How to hold an acidic, greasy helical surface: a worked tutorial in binder design

How does a binder grip a surface that is both strongly acidic and greasy? The site here is built mostly from helices, where Asp and Glu side chains crowd around a Trp and several Leu residues. A binder has to answer the negative charge and still cover the greasy patches, and a side chain that does one job often fails at the other.

The target is the protein-lysine N-methyltransferase EEF2KMT (isoform X1) from the beetle Nicrophorus vespilloides, possibly only one domain of it. Everything below, structures and outcomes alike, is computed; no assay has measured any of it.

Target sequence: MCDKQLEVIKKQFFCGVPVTEIDWKDFLEHLSWEDQELFIQQTVDSSDNILHPLRVSYQKAFVKYVLDRLGTSEAVHDVVYNAFGRLVATPNTGDSFKHYRVSEQLNLILKENANFISEGTTGLCTWQAGIALAEWCVQNQEIFKGKTLHLAQKLRKS

The binder is an antibody Fv with two chains, VH and VL. Residue numbers simply count along each chain, and H1 to H3 and L1 to L3 are the binding loops.

Starting binder, VH then VL: VH: EVQLQQSGAELVRPGASVKLSCTASGFTVANNPMHWVKQRPEQGLEWIGRIYLRLGRIEYDPSFQGKATITADTSSNTAYLELSSLTSEDTAVYYCTRIKNRPKYLDVYWGQGTSVTVSS VL: DIQMTQSPASLSASVGETVTITCRASGNIKNFLAWYQQKQGKSPQLLVYNTNKLADGVPSRFSGSGSGTQYSLKINSLQPEDFGSYYCQHITPEGPVTFGGGTKLEVK

The predicted pose of the binder on its target:
């Protein structure tokens, strides 16, 4: 398993890059059983995702994509099936988050607006807005050095 | 290229300990499962255990619990097998091997083996 | 723990013969079975994995089969280089690796 490619995929997962747009290369074609366990532990089963979860529907799509690319059942570690089963059983409700690792010392955690559906607002994608905020934070790093930032966003009508 | 280089033959006395090494090239031991296998003269293969540091996982066959200690050193990219309280039953060739079940094939590499002879 | 019982323990055969080696598991191993060949003084070499898939460079005269608890390695039309020892192996992601007791294939 290529550690550099794993870190790229993790960064893209945590900030909610659409699953088909993640830079997989040939990562899944070579992912052994033990490496599948590590991969799940560092993505959907990670402490970061447990404490500040990405949208459940996104997580389901992510694990489904992995399952589809691993192929036969002999190639798939049970941990991947167990993660998918947990996500299928999880309601797609409540708060969801995206994570932007700006530097070794600055990790932005953006809370998606939980009132999005109840207010009848547009289905705006927050990952692009999150990237713009992350770029602003890079330009203003001394304000946030060594801190984890939690932001709530309200969806605006466009 | 993947290679596993094992330490040289050992002649040891009963009751002593021995520590065998297996140095990897072409991959890192920290990120791969490393296995040890025993083969007594004219006998079959016996799995001793495995280590996968990144998962924090060290596992032993029950018959080697207390006999074998598997460790690894990331700075030298080397896995180790320590055998304690040696008896004549420990006279064998010891192999290190990397075994990975990949989606398309079983990815297996073996070291050349280390001969351990326990003699009084 | 799964135990693997391999038979026969030894086998004498002539070049050109077809031989079959069997491996029985103490419980269902779901086709997670490999076969190795070991020549005198050498490390084991993979022949077959996942019951019936040939490793790269292995001649087609080797074939594996089985399911559940019963598995076989067949060698059609033995060649001089096929004599040696053979081992089945069961491996799972989380459990111990288990080898069969081995079969020594000798020239008659």
């Amino acid at each position: 398993m290529c550690d550099k490619q794993l870190e790229v995929i993790k960064k893209q997962f945590f900030c909610g890059v659409p699953v088909t747009e993640i830079d997989w290369k040939d990562f899944l074609e070579h992912l052994s059983w033990e490496d599948q366990e590590l991969f799940i532990q560092q993505t959907v089963d990670s402490s970061d995702n447990i404490l500040h979860p990405l949208r459940v529907s996104y997580q389901k799509a992510f694990v489904k994509y992995v399952l589809d690319r691993l192929g036969t059942s002999e190639a798939v570690h049970d941990v991947v099936y167990n993660a998918f089963g947990r996500l299928v059983a999880t309601p797609n409700t409540g708060d969801s988050f995206k994570h932007y690792r700006v530097s070794e010392q600055l990790n932005l955690i953006l809370k998606e607006n939980a009132n999005f559906i109840s207010e009848g607002t547009t289905g705006l994608c927050t990952w692009q807005a999150g990237i713009a905020l992350a770029e602003w934070c890079v330009q203003n790093q001394e304000i946030f050095k060594g801190k984890t930032l939690h932001l709530a966003q309200k969806l605006r009508k466009s | 290229e993947v290679q596993l280089q094992q330490s040289g033959a050992e002649l040891v006395r009963p009751g002593a300990s021995v520590k065998l090494s297996c140095t990897a090239s072409g991959f890192t031991v920290a990120n791969n499962p490393m296995h040890w296998v025993k083969q007594r003269p004219e006998q079959g293969l016996e799995w001793i255990g495995r280590i996968y540091l990144r998962l924090g996982r060290i596992e032993y066959d029950p018959s080697f619990q207390g006999k074998a200690t598997i460790t690894a050193d990331t700075s030298s990219n080397t896995a180790y097998l320590e055998l304690s309280s040696l008896t004549s039953e420990d006279t064998a060739v010891y192999y290190c091997t990397r075994i990975k079940n990949r989606p398309k094939y079983l990815d297996v590499y073996w070291g050349q083996g280390t001969s351990v002879t326990v003699s009084s | 723990d799964i135990q693997m019982t391999q038979s026969p323990a030894s086998l004498s055969a002539s070049v050109g013969e077809t031989v079959t080696i069997t491996c029985r598991a103490s419980g269902n191993i779901k086709n997670f079975l490999a076969w190795y060949q070991q020549k005198q003084g050498k490390s084991p070499q993979l022949l077959v994995y996942n019951t019936n898939k040939l490793a790269d460079g292995v001649p087609s005269r080797f074939s594996g089969s089985g399911s559940g608890t019963q598995y076989s390695l067949k060698i059609n039309s033995l060649q001089p280089e096929d004599f040696g020892s053979y081992y089945c192996q069961h491996i799972t992601p989380e459990g111990p690796v288990t080898f069969g007791g081995g079969t020594k294939l000798e020239v008659k």

In each trial, one or more swaps are made to the running best, which is the best design so far. Pause at each question before reading on.

Does swapping Tyr52 to Phe and Leu55 to Phe in VH, together with Phe32 to Leu in VL, improve binding to the target? No, it is predicted to make binding worse. In the starting design, Tyr52 in H2 packs against target Glu34 and hydrogen-bonds to Asp35. Its neighbor Leu55 covers Glu34, Glu37 and Leu38, while VL Phe32 in L1 rests on Trp33 and Glu74. The variant's modelled pose is too uncertain to show what replaces these contacts. Phe cannot renew Tyr's hydrogen bond, which may contribute, but the three swaps are not separated. The starting design stays the running best.

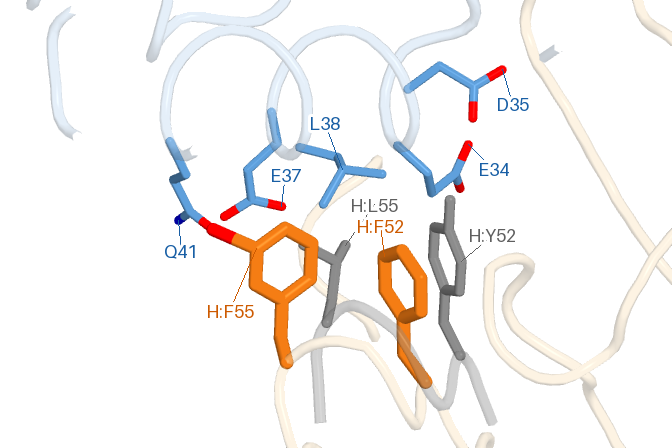
Close-up of VH Leu55 to Phe and Tyr52 to Phe near target Glu34, Asp35, Glu37, Leu38 and Gln41, with the old side chains gray, the new ones orange and the target's residues blue. These views use one predicted model apiece and draw its polar contacts as dashes; the text goes by what most predictions agree on, which may be fewer bonds.

Kindly let me know what you would expect Asn101 to Phe in VH and Thr92 to His in VL to do to the strength of binding, if anything. Probably weaken it, by the prediction. VH residue 101, in H3, keeps its backbone-to-backbone hydrogen bond with target Trp33 but loses its packing there. VL His92, in L3, only grazes Trp33, just as Thr did. VH Pro103 gains Leu70 and VL Glu94 gains Trp33, while VH Pro33 lets go of Glu34 and VH Leu55 of Glu37 and Leu38. With gains and losses mixed, the contacts do not settle the cause. Neither swap is kept.

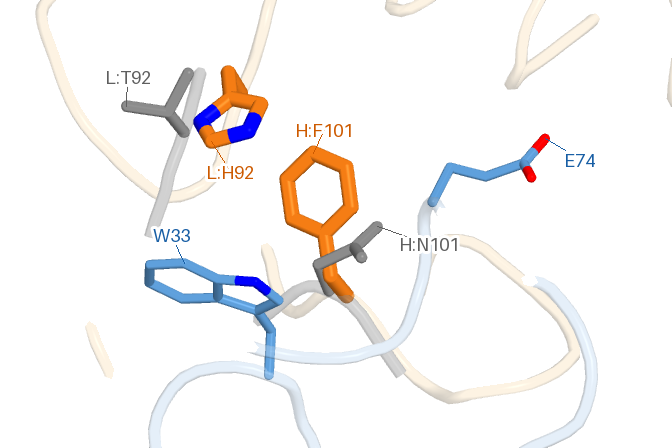
Close-up of VH Asn101 to Phe and VL Thr92 to His beside target Trp33 and Glu74.

Imagine a version of this binder that differs from the running best only by Arg54 to Trp in VH. How would its affinity for the target compare? Much lower than the reference, the model predicts. Arg54, in H2, forms a salt bridge with target Asp3 and packs on Leu38. The variant has no pose reliable enough to read, but Trp carries no charge, so losing the partner for Asp3 is a likely part of the harm. Arg54 stays.

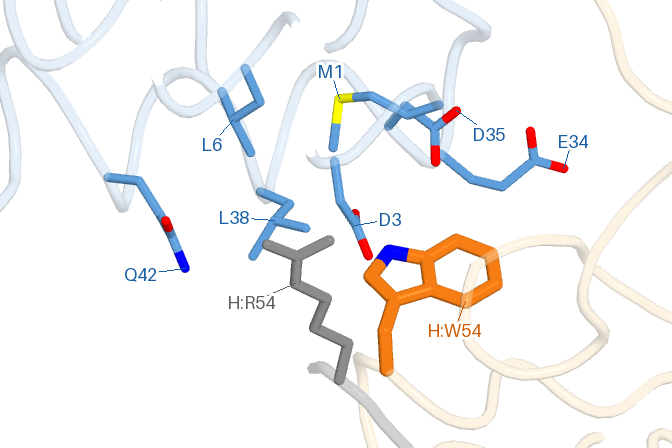
Close-up of VH Arg54 to Trp among target Met1, Asp3, Leu6, Glu34, Asp35, Leu38 and Gln42.

What is the net effect on binding when the running best is altered to give the variant with Tyr52 to Asn in VH, and Thr92 to Glu and Pro93 to Arg in VL? A large net loss in predicted binding. Tyr52 again gives up its place against Glu34 and Asp35. In L3, Thr92 had only brushed target Trp33, while Pro93 packed on Trp33 and His77. The new pose is unclear, though placing a negative Glu near an acidic target is a plausible handicap. The swaps are not separated, and all are dropped.

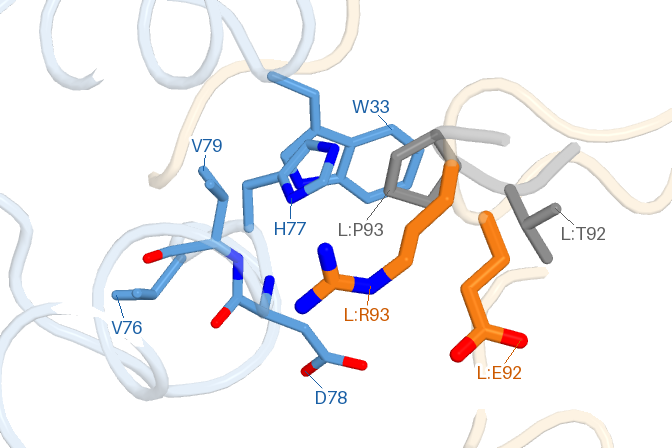
Close-up of VL Pro93 to Arg and Thr92 to Glu, laid onto the earlier design's pose, near target Trp33, Val76, His77, Asp78 and Val79.

I'm curious, and would appreciate your insight, about whether Asn101 to Phe in VH, with Ile91 to Thr and Glu94 to Lys in VL, leaves the target bound more firmly than the running best does. Yes, more firmly, according to the prediction. Phe101 keeps the backbone bond to target Trp33. VL Thr91 makes no steady contact, whereas VL Lys94 now packs on Trp33, where Glu94 had merely touched His77. In H3, Arg102 packs on His30, Pro103 reaches Leu70 and Tyr105 hydrogen-bonds to His30. In exchange, VH Leu55 loses Glu37 and Leu38, and VL Phe32 loses Trp33. Trading a negative charge for a positive one probably suits this acidic surface, though the gain belongs to the group. All three swaps carry forward.

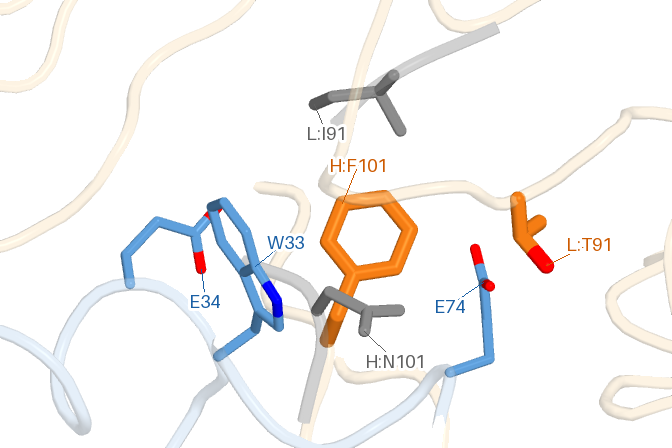
Close-up of VH Asn101 to Phe and VL Ile91 to Thr near target Trp33, Glu34 and Glu74.

Is binding to the target preserved, improved, or reduced following Leu55 to Met in VH? Preserved, as far as the prediction can tell. Leu55 packs on target Glu34, while Met55 shifts to Glu37 and Leu38. Nearby, VH Arg54 gains packing on Met1 and a salt bridge with Asp35, but VH Asn31 loses its hydrogen bond to Asp3. Leu and Met are both greasy and similar in size, which may be why little changes. Leu55 stays.

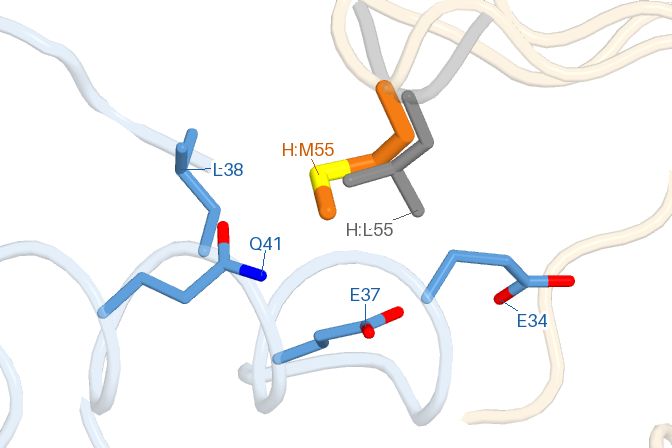
Close-up of VH Leu55 to Met near target Glu34, Glu37, Leu38 and Gln41.

Does combining Arg57 to Lys, Pro103 to Phe and Tyr105 to Arg, all in VH, improve binding to the target? No, it is predicted to make binding far worse. Beforehand, Arg57 in H2 packs on target Trp33, Pro103 in H3 nestles among Glu29, His30, Leu31 and Leu70, and Tyr105 packs on and hydrogen-bonds to His30. The variant's pose is not dependable, so the contacts cannot say which swap does the damage. The running best is unchanged.

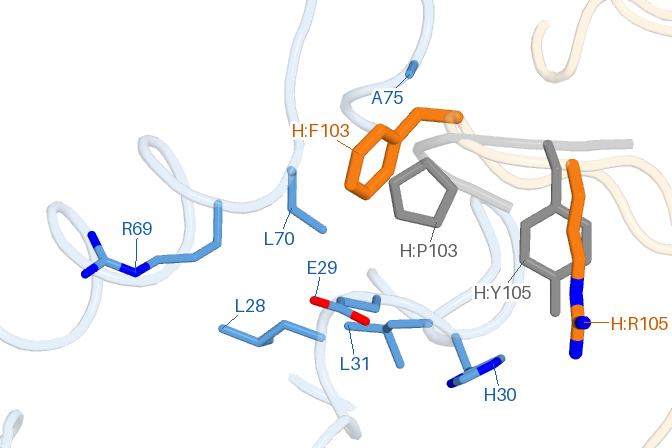
Close-up of VH Pro103 to Phe and Tyr105 to Arg near target Leu28, Glu29, His30, Leu31, Arg69, Leu70 and Ala75.

Kindly let me know what you would expect Arg50 to Leu with Arg57 to Asp, both in VH, to do to the strength of binding, if anything. Probably weaken it greatly, the model suggests. Arg50 has no steady contact with the target, while Arg57 packs on Trp33. No trustworthy pose emerges for the variant. The pair removes two positive charges and adds a negative one, a poor match for an acidic site, though the swaps' shares are unknown. Both arginines stay.

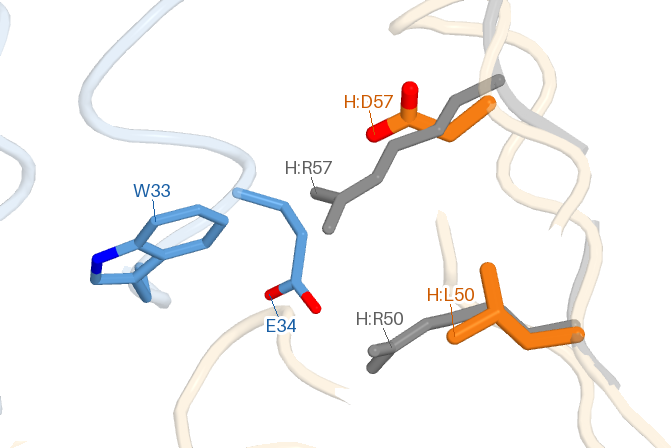
Close-up of VH Arg57 to Asp and Arg50 to Leu, laid onto the earlier design's pose, near target Trp33 and Glu34.

Imagine a version of this binder that differs from the running best only by Pro33 to Thr and Arg102 to Val in VH. How would its affinity for the target compare? Higher than the reference, by prediction. In H1, Pro33 hardly met target Glu34, whereas Thr33 hydrogen-bonds to it. In H3, Arg102 gives up a hydrogen bond to the backbone of His30, and Val102 packs on His30, Leu31 and Ser32 instead. VH Lys100 trades its salt bridge with Asp35 for a bond to His30's backbone; Phe101 and Pro103 reach Ala75, as Pro103 leaves Glu29 and His30. A greasy Val beside Leu31 is a sensible match, but the two swaps share the credit. Both carry forward.

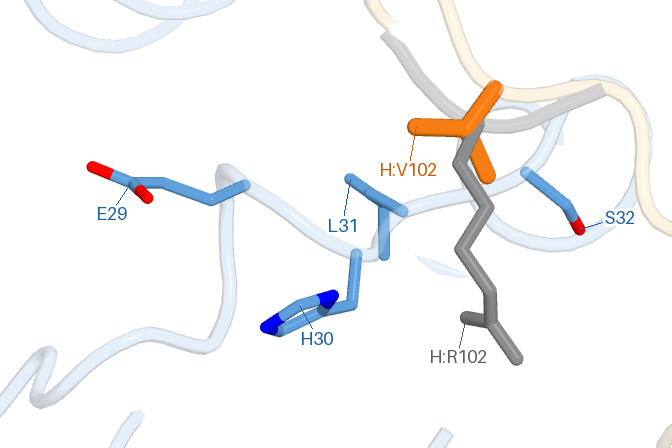
Close-up of VH Arg102 to Val near target Glu29, His30, Leu31 and Ser32.

What is the net effect on binding when the running best is altered to give the Thr92 to His variant in VL? A large net gain in predicted binding. Thr92 makes no steady contact here, but His92 packs on target Trp33 and hydrogen-bonds to the backbone of Glu74, while VL Phe32 gains Ala75. An aromatic, polar ring can plausibly do both jobs. This swap stands alone, so the gain is its own in this setting; in the earlier pairing with Phe101, on a different background, His92 only grazed Trp33. It carries forward.

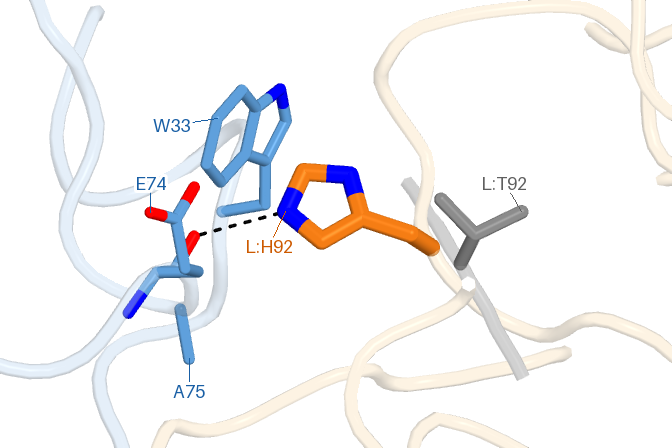
Close-up of VL Thr92 to His near target Trp33, Glu74 and Ala75.

I'm curious, and would appreciate your insight, about whether Tyr52 to Thr with Arg57 to Gln, both in VH, leaves the target bound more firmly than the running best does. No, far less firmly, the prediction says. Thr52 still packs on target Glu34 but drops the hydrogen bond to Asp35. Uncharged Gln57 cannot replace Arg57's salt bridge with Glu37, a likely part of the loss. VH Thr33 also leaves Glu34, VH Val102 leaves Leu31, and VL Lys30 loses its salt bridge with Glu74. A new hydrogen bond from Pro103's backbone to Ser73 does not make up for this. Neither swap is kept.

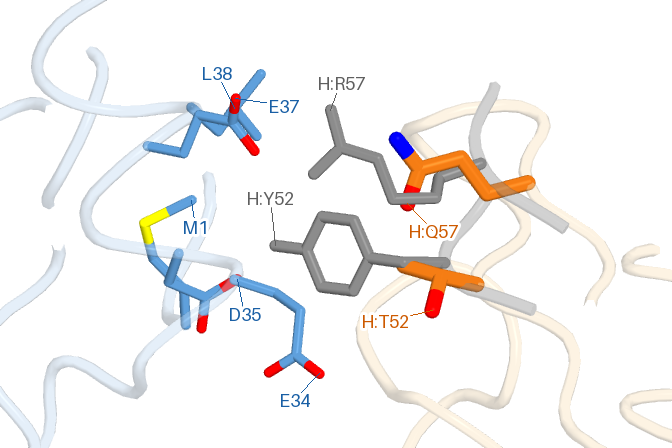
Close-up of VH Tyr52 to Thr and Arg57 to Gln near target Met1, Glu34, Asp35, Glu37 and Leu38.

Is binding to the target preserved, improved, or reduced following Tyr52 to His and Tyr105 to Ala in VH? Reduced, and by a large margin in the prediction. His52 holds on to target Glu34 but not Asp35, and Ala105 loses both the packing and the hydrogen bond at His30. VH Lys100 also loses its bond to His30's backbone, while Thr33 leaves Glu34 and Val102 leaves Leu31; Pro103 gains Leu70. Ala is probably too small to fill Tyr's role, though the two swaps cannot be told apart. Both tyrosines stay.

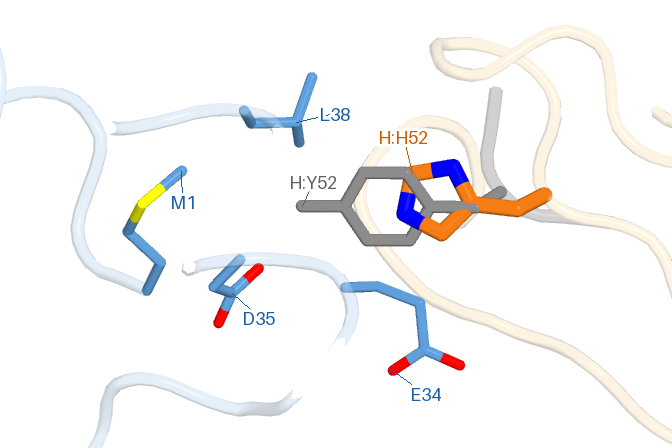
Close-up of VH Tyr52 to His near target Met1, Glu34, Asp35 and Leu38.

Does changing Thr33 to Pro and Phe101 to Leu in VH improve binding to the target? No, the model expects it to make binding worse. Pro33 packs on target Glu34 but loses Thr's hydrogen bond, a plausible cost. Leu101 keeps both the backbone bond to Trp33 and the packing on Ala75. VH Arg57 moves its salt bridge from Glu37 to Glu34, Lys100 exchanges His30's backbone for Asp35, and VL Pro93 gains Glu34. The blame cannot be divided, and Thr33 and Phe101 remain.

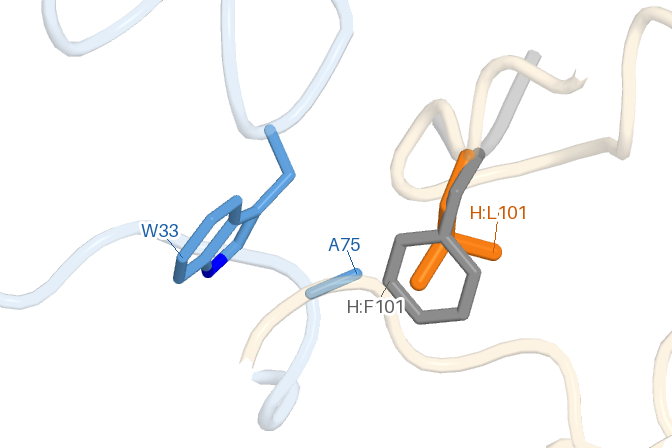
Close-up of VH Phe101 to Leu near target Trp33 and Ala75.

Kindly let me know what you would expect Thr33 to Asn in VH to do to the strength of binding, if anything. Probably nothing much, the prediction indicates. Asn33 packs on target Glu34 and hydrogen-bonds to it just as Thr33 does, and VH Asn31 adds a bond to the backbone of Met1. Two small polar side chains seem interchangeable here. Thr33 stays.

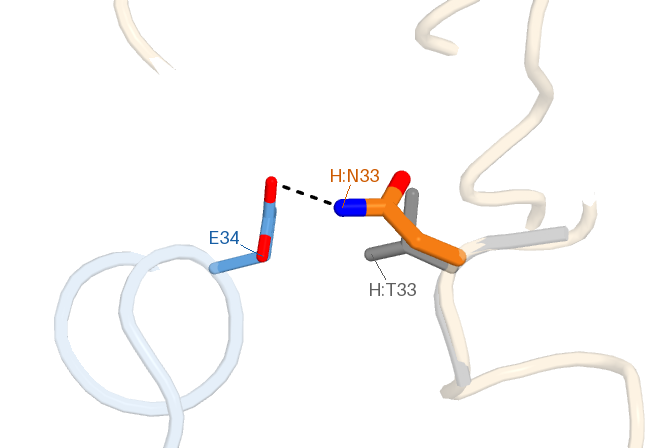
Close-up of VH Thr33 to Asn beside target Glu34.

Imagine a version of this binder that differs from the running best only by Arg54 to Lys, Phe101 to Trp and Pro103 to Phe in VH. How would its affinity for the target compare? Lower than the reference, as modelled. Yet Lys54 keeps the salt bridge with target Asp3 and the packing on Leu38. Trp101 keeps its backbone bond and Ala75 while adding Trp33, and Phe103 spreads over Gly71, Thr72 and Ala75. The only listed loss is VH Val102's hold on Leu31, so the contacts do not really explain the result. All three swaps are dropped.

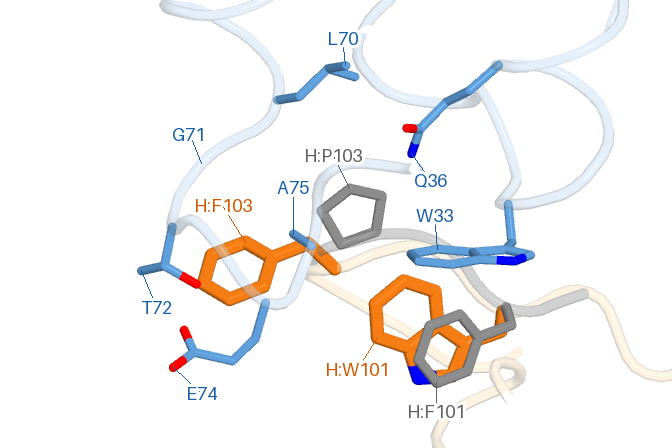
Close-up of VH Pro103 to Phe and Phe101 to Trp near target Trp33, Gln36, Leu70, Gly71, Thr72, Glu74 and Ala75.

What is the net effect on binding when the running best is altered to give the Tyr52 to Leu variant in VH? A net loss in predicted binding. Leu52 still packs on target Glu34, but the hydrogen bond to Asp35 is gone, and VH Thr33 and Leu55 both lose their packing on Glu34. This swap is alone, so the loss is its own; a purely greasy side chain probably cannot satisfy the polar side of this spot. Tyr52 stays.

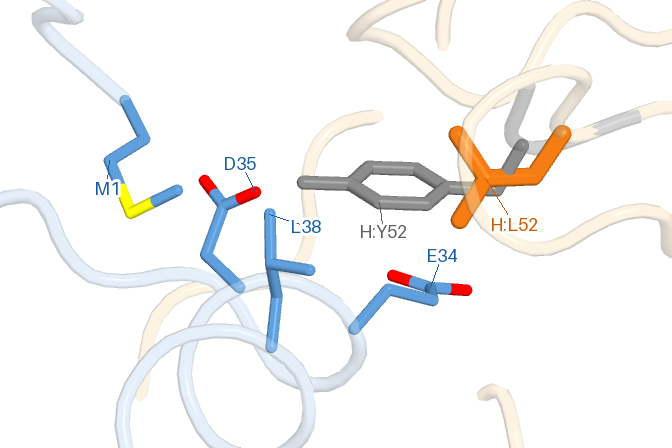
Close-up of VH Tyr52 to Leu near target Met1, Glu34, Asp35 and Leu38.

The best design overall is therefore the one reached with His92. It differs from the start by Pro33 to Thr, Asn101 to Phe and Arg102 to Val in VH, and by Ile91 to Thr, Thr92 to His and Glu94 to Lys in VL. It is predicted to bind far better than the start, though whether it really binds is unknown.

Final binder, VH then VL: VH: EVQLQQSGAELVRPGASVKLSCTASGFTVANNTMHWVKQRPEQGLEWIGRIYLRLGRIEYDPSFQGKATITADTSSNTAYLELSSLTSEDTAVYYCTRIKFVPKYLDVYWGQGTSVTVSS VL: DIQMTQSPASLSASVGETVTITCRASGNIKNFLAWYQQKQGKSPQLLVYNTNKLADGVPSRFSGSGSGTQYSLKINSLQPEDFGSYYCQHTHPKGPVTFGGGTKLEVK

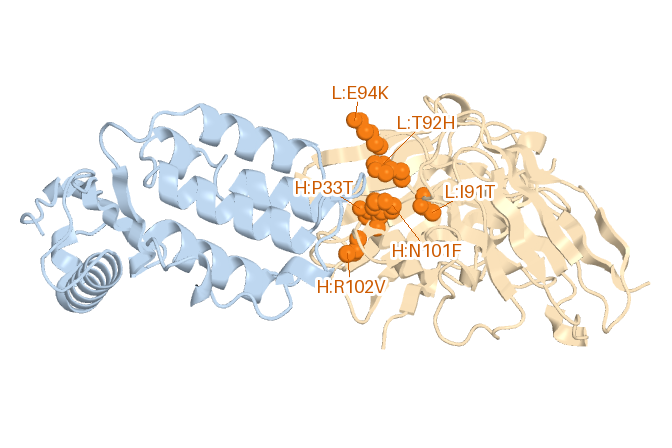
The whole final complex, with the target pale blue, the binder pale orange and the side chains that differ from the start shown as orange spheres.

So what does this target want from a binder? The predictions favor positive charge facing its acids. VH Arg54 pairs with target Asp3, and replacing it with Trp alone is heavily penalized; Lys keeps the contacts but was tried only within a losing group. VH Arg57 pairs with Glu37, and Lys, Asp and Gln there all appear in far weaker variants, though never alone. VL Lys94 pairs with Asp78 in the final model, and VL Lys30 with Glu74.

VH position 52 wants a side chain that is both aromatic and polar. Tyr serves Glu34 and Asp35 together, Leu alone is worse, and Phe, Asn, Thr and His all sit in losing combinations. VH position 33 favors a small polar residue, Thr or Asn, for Glu34. VH position 55 accepts Leu or Met.

Around target Trp33, VL His92 has the clearest support, though its benefit seems to depend on the residues around it. In H3, Phe101, Val102, Pro103 and Tyr105 form a mostly greasy patch over His30, Leu31 and Ala75; the alternatives tried at 101, 103 and 105 came only in groups, so their separate costs are open. Above all, the predictions advise against giving up positive charge here, adding negative charge, or trading Tyr52 for something merely greasy.